Designing a minibinder for a bacterial reductase

An arginine on a helix stands out at this site on Leuconostoc 4-hydroxy-tetrahydrodipicolinate reductase, beside a phenylalanine and near lysine-bearing loops. All structures and binding effects here come from computation, with no experimental measurements.

Target: MTKIILAGGFGKLGEAIQNGLKADYEIVGILSGHQHDSDIPVWTSLEDIDVSADIWLDVSTPATVYENAQYAIAHNMALVIGATSLSDAQVTHLKASATNGILIVPNFSLSAVLLMQFSKTAAQYFPDVEIVEAHNPKKVDSPSGTAKQTARMIASSRQKAPAQTSVGEARGERVDDVPVHAMRLPGYIAQQTVYFGGIDEQLTLSQSTTSRAAFVPGVIMSLNAVTKLDHLVIGLDQLLN

Starting binder, 65 residues: MDFDFSEYEDDFTDEQIELIREAAEKNGVDGESVSLYLEYFLLLVEMGESDITVEELDAFFAALR

Here is the predicted structure of the unmutated complex.
Amino acid sequence: MTKIILAGGFGKLGEAIQNGLKADYEIVGILSGHQHDSDIPVWTSLEDIDVSADIWLDVSTPATVYENAQYAIAHNMALVIGATSLSDAQVTHLKASATNGILIVPNFSLSAVLLMQFSKTAAQYFPDVEIVEAHNPKKVDSPSGTAKQTARMIASSRQKAPAQTSVGEARGERVDDVPVHAMRLPGYIAQQTVYFGGIDEQLTLSQSTTSRAAFVPGVIMSLNAVTKLDHLVIGLDQLLN
Amino acid sequence: MDFDFSEYEDDFTDEQIELIREAAEKNGVDGESVSLYLEYFLLLVEMGESDITVEELDAFFAALR
């Protein structure tokens, strides 16, 4: 049974992990900035940790993640890190310090990662592409970061220029010459659809995320993969075959 | 407003929680509304769409007003 220390276990994602983690993994304790009542050990400081573990799973705040990572390396643990606020210098240092696997996962959504990878592949054959993303009105930025990244991956993968360069507000915002359309509606959480047009055919790839429970499979995939690594890897896409 | 931020203390720093409290009070926002906003913000962070930074939270708090 693989033993895990969970940093940030009482945050929203941490609670989802506690609830969804399978019997092959044991959370031997939780590091939190605050004391909590729990049936498993809870520590508020790295110095209070008095158990060993195989994996440090970190979904804590950006303020603590680098220090936690250094602790885990010093204590011979593999690392799965969900935080996205590590600086380039900090990542470089962790790379140089790694003696076990380190996996940094900016996006635990397996479906979103697969959508981007499939879009990259499809773009090699279908250069004419448009993206629609839909989110709740509470999302203030548009287009979404995921849609922009998808557009950039499409543009870098195309074997030839698209047949038409569209202009005008109704034709979307262009990201590396890929039109991206943003919807903001109540009842939506996070959706993206990529439309590819060809000669008398079309391909549509779509994904939707409706709750954070959807991230738990990506976390479990990361926990399984990190024990087989001996260096630092960034992104769930690097685990796909 | 009376809102117990304890369920978010592992998701945000004390400074960030104080910023959220101030924005909610300034705009007369009840705790249920704040909770729905924070729940969605954290989901965006988990998807890599947002970072937990003062800049990102400031932009989000502007939408609360």

Each round mutates the binder and is compared with the best design so far. Only rounds that improve on it are carried forward.

Problem: What consequence do D11L, Y40H, E46W and D51W have for binding? Loop residue D11 hydrogen-bonds to target K12, and D51 grazes target T84. In helix 2, Y40 hydrogen-bonds to the backbone of target N136 and I189, and E46 pairs with target R212.

Solution: Predicted binding becomes weaker. W46 and W51 find nonpolar contacts, but the hydrogen bonds of D11 and Y40 vanish along with E46's salt bridge, probably outweighing the new packing.

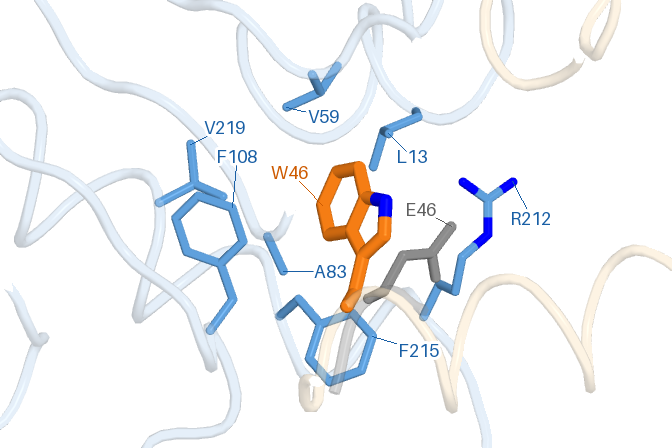
E46W near target L13, R212 and F215, with the old side chain gray, the new one orange and target residues blue. The close-ups each come from a single predicted structure, whose polar contacts are dashed; the description keeps to bonds found in a majority of the models.

Problem: Gain, loss or no change from E9M, E46D, E49L and D51G? E9 rests on target H34, E46 pairs with target R212, and D51 makes little contact. Loop residue E49 pairs with target K139 and hydrogen-bonds to target G145 and T146.

Solution: A predicted loss. M9 and D46 keep their main partners, but L49 merely leans on T146. Backbone amides at a helix start welcome a carboxylate, so losing E49 is a plausible cause.

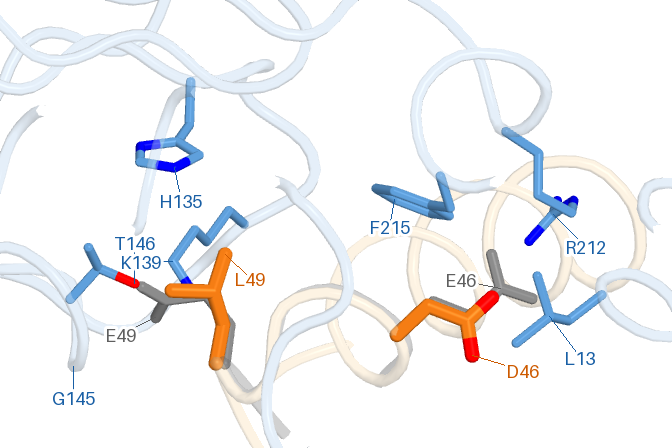
E46D and E49L near target K139, G145, T146 and R212.

Problem: What would you expect L43F and M47L to do to binding strength? In helix 2, L43 contacts target I189, S211 and F215, while M47 contacts target N107, A190, T209 and F215.

Solution: Probably nothing, the prediction says. The larger F43 adds target T209 and R212, while L47 keeps only F215, so the changes may cancel.

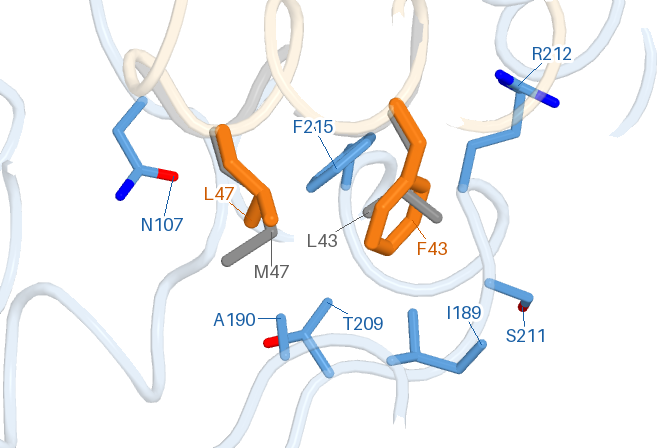
L43F and M47L near target I189, T209 and F215.

Problem: Is the effect of E7D, F12L, Y37M and Y40V on affinity positive, negative or null? Loop residues E7 and F12 pair with target K12 and skim target T61, respectively. Y37 lies against target K138, beside the hydrogen-bonded Y40.

Solution: Strongly negative in the model, which cannot place the binder reliably. Valine lacks Y40's reach and hydroxyl, but the cause remains uncertain.

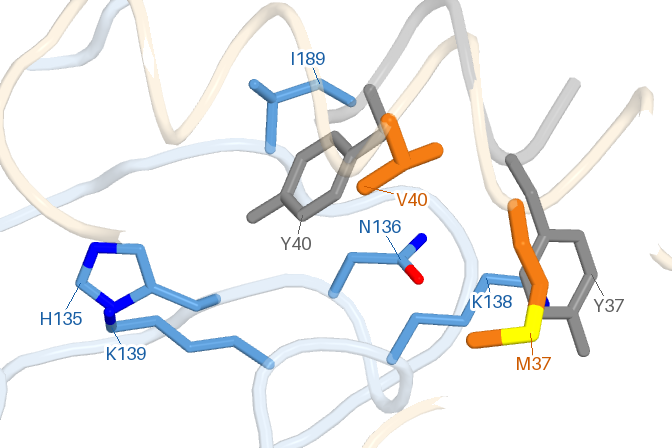
Y40V and Y37M near target N136, K138 and I189.

Problem: How do D11S, F12W, E39K and L43N affect recognition of the target? D11 binds target K12, F12 skims target T61, E39 in helix 2 pairs with target R212, and L43 covers target I189 and F215.

Solution: Predicted recognition suffers badly, and no dependable binding arrangement emerges. Lysine might repel R212, and polar asparagine probably suits the greasy patch poorly.

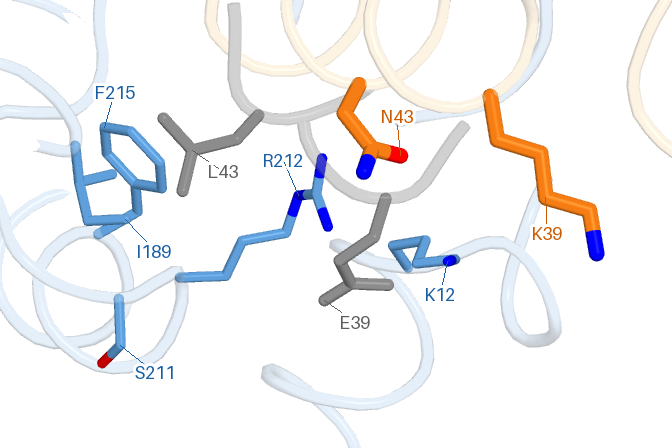
L43N and E39K near target I189, R212 and F215.

Problem: What is the expected outcome of Y37N and L43F? Y37 lies against target K138, and L43 against target I189, S211 and F215.

Solution: Predicted binding is likely improved, and both mutations carry forward. N37 adds a hydrogen bond to K138, and F43 extends to target T209. Since L43F brings no net gain alongside M47L, the credit cannot be assigned.

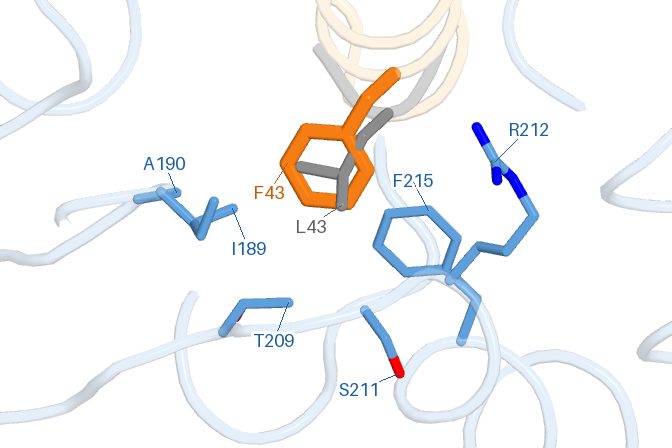
L43F near target I189, T209, S211 and F215.

Problem: What consequence do E39D and L44M have for binding? E39 touches target K12 and pairs with target R212, while L44, also in helix 2, contacts target K139.

Solution: Predicted binding becomes stronger, and both are kept. The shorter D39 retains the salt bridge, and flexible M44 also reaches target H135. F43 now touches R212, suggesting a snugger helix.

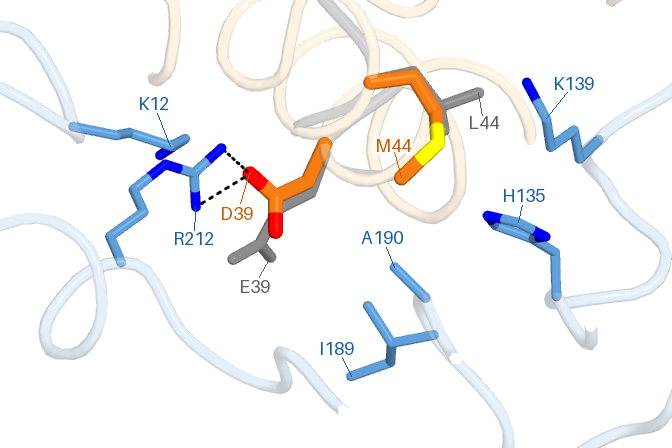
L44M and E39D near target H135, K139 and R212.

Problem: Gain, loss or no change from T13S, M47L, V54P and E56L? Loop residue T13 rests on target T61, and M47 on target A190, T209 and F215. V54 and E56, in helix 3, have no lasting target contact.

Solution: A predicted gain, so all four stay. S13 loosens its contact, L47 gives up A190, and P54 stays clear. L56 meets target D141, and binder Q16 meets target P62. Removing an acid near D141 may help, though no mutation is isolated.

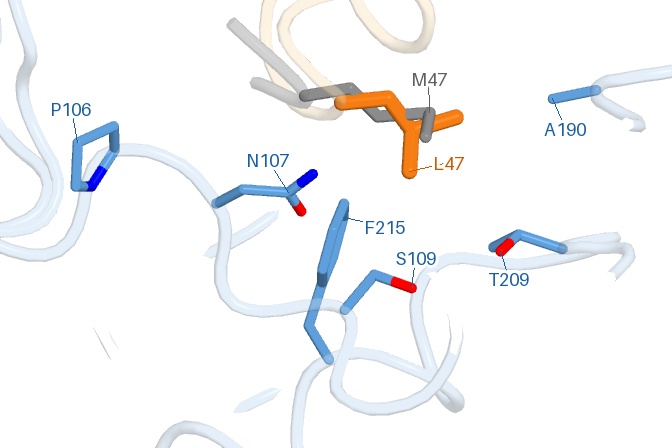
M47L near target A190, T209 and F215.

Problem: What would you expect Y40R and F43M to do to binding strength? Y40 touches target N136, K138, K139 and I189, and F43 spans target I189, T210, S211, R212 and F215.

Solution: Probably weaken it, according to the model. R40 touches only N136, and M43 only I189 and S211. The broad rings seem to fill these surfaces better.

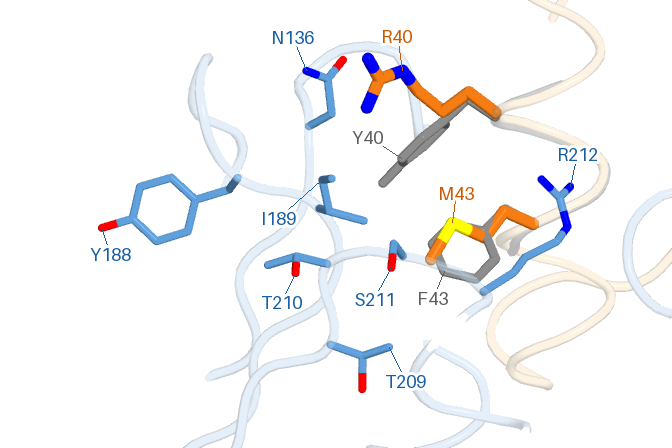
F43M and Y40R near target N136, I189 and R212.

Problem: Is the effect of D10H and S50K on affinity positive, negative or null? Both lie in loops, D10 hydrogen-bonding to target F10, S32 and G33, and S50 to target K139 and D141.

Solution: Strongly negative, as computed. H10 keeps the S32 bond but loses those to the backbone. K50 pairs with D141 yet approaches target K148, whose like charge may offset that attraction.

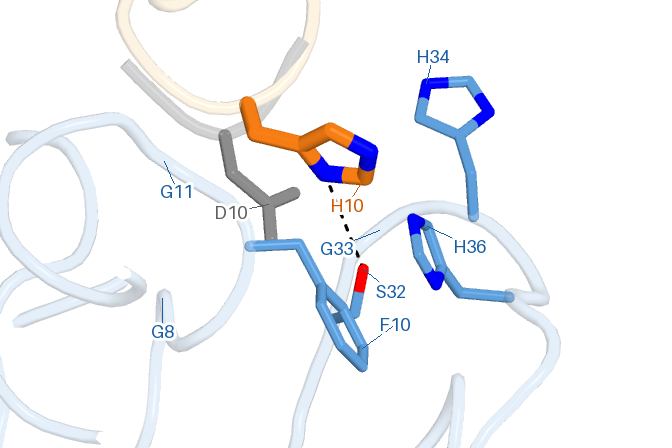
D10H near target F10, S32, G33 and H34.

Problem: How do E7K and L36K affect recognition? E7 forms a salt bridge with target K12, and L36 in helix 2 bonds through its backbone to target K138.

Solution: Predicted recognition looks essentially the same, so neither is kept. K7 makes a backbone hydrogen bond to K12, and K36 retains the one to K138. The salt bridge appears dispensable.

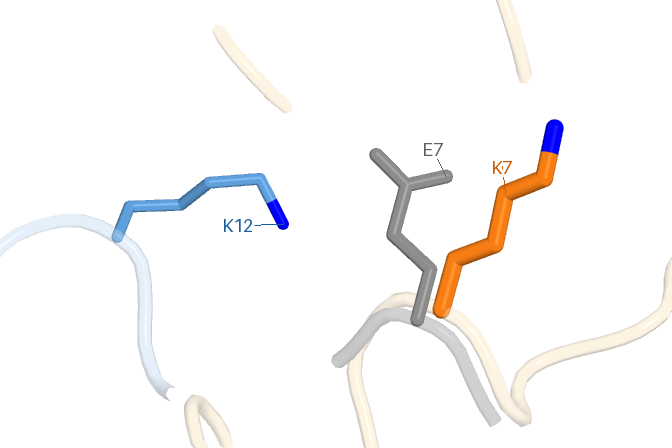
E7K beside target K12.

Problem: What is the expected outcome of F12I and L42F? F12 skims target T61, and L42 in helix 2 lies along target K12.

Solution: Predicted binding is likely impaired. I12 remains peripheral, while F42 leaves K12 and only brushes target R212, whose bond to D39's backbone disappears. The ring may fit poorly here.

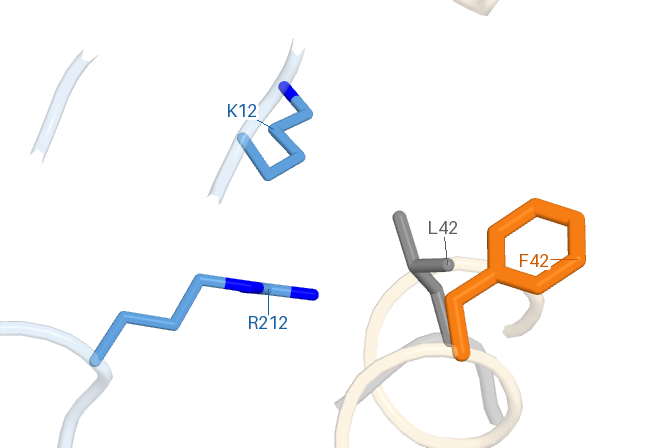
L42F near target K12 and R212.

Problem: What consequence do Y40M and S50R have for binding? Y40 hydrogen-bonds to target N136 and I189, and S50 to target K139 and D141.

Solution: Predicted binding becomes weaker. M40 preserves much of the packing but neither hydrogen bond, again suggesting that the hydroxyl matters. R50 pairs with D141 but, like lysine, comes near target K148.

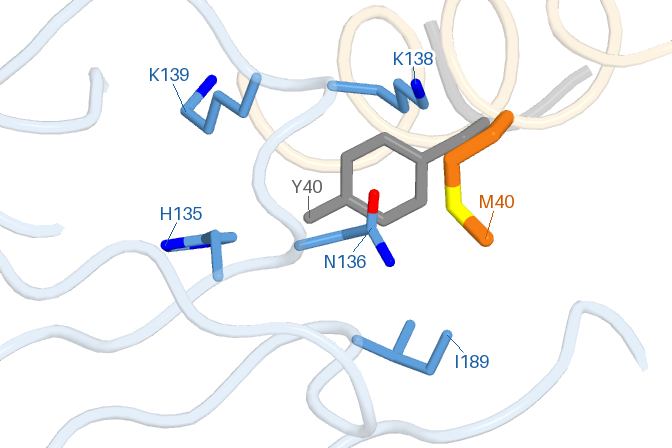
Y40M near target N136, K138 and I189.

Problem: Gain, loss or no change from D39N, L47K, S50A and L56I? D39 pairs with target R212, L47 covers target T209 and F215, S50 bonds to target K139 and D141, and L56 touches D141.

Solution: A large predicted loss. N39 trades the salt bridge for a hydrogen bond, A50 and I56 lose contact, and K47 brings charge against target A190 and F215. Each could contribute.

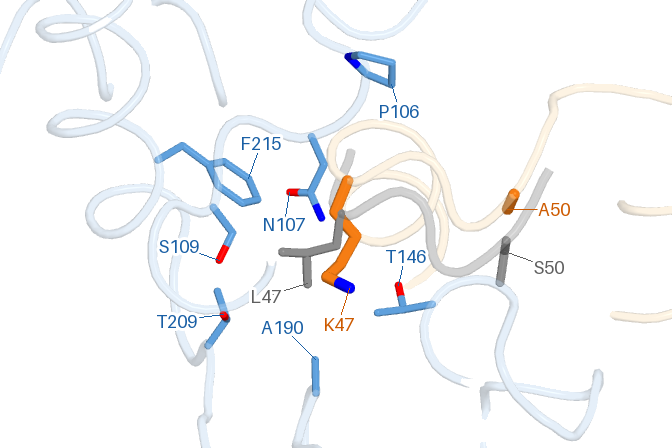
L47K and S50A near target T146, A190 and F215.

Problem: What would you expect S13L, Q16Y, E46W and S50D to do to binding strength? S13 grazes target T61 and A63, Q16 in helix 1 rests on target P62, E46 pairs with target R212, and S50 bonds to target K139 and D141.

Solution: Probably weaken it greatly, and the model finds no trustworthy placement. W46 cannot form the salt bridge, and D50 might repel D141.

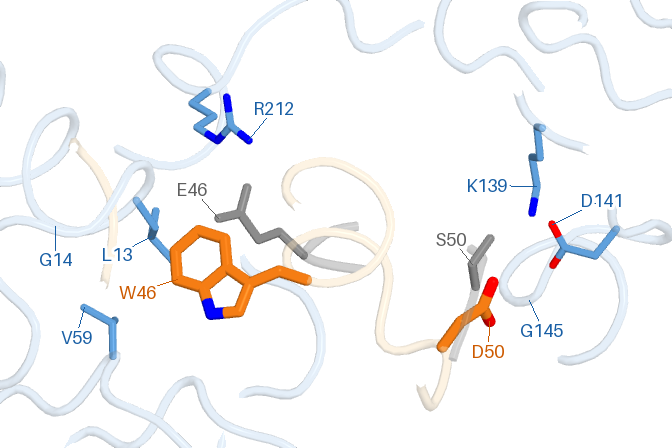
E46W and S50D, laid onto the earlier design's pose, near target K139, D141 and R212.

The overall best design comes from round eight and carries T13S, Y37N, E39D, L43F, L44M, M47L, V54P and E56L. It is predicted to bind far better than the start, with a confidently modelled interface.

Final binder: MDFDFSEYEDDFSDEQIELIREAAEKNGVDGESVSLNLDYFLFMVELGESDITPELLDAFFAALR

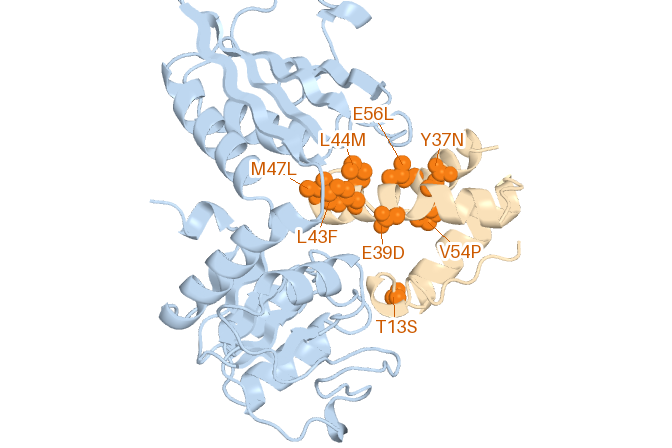
The final complex, with the target pale blue, the binder pale orange and side chains that differ from the start as orange spheres.

Although mutations are always tested in groups, the predictions favor an interface centered on helix 2: tyrosine at binder position 40 for the backbone of target N136 and I189, acids at 39 and 46 for target R212, and nonpolar F43 and L47 over target F215. Binder N37, L42 and M44 line the target's lysines. In the binder's loops, they favor D10 and D11 for backbone hydrogen bonds, E49 for target G145 and T146, and a small polar serine at 50. They discourage replacing Y40, putting polar groups at 43 or 47, adding rings at 42 or 46, and placing charge at 50.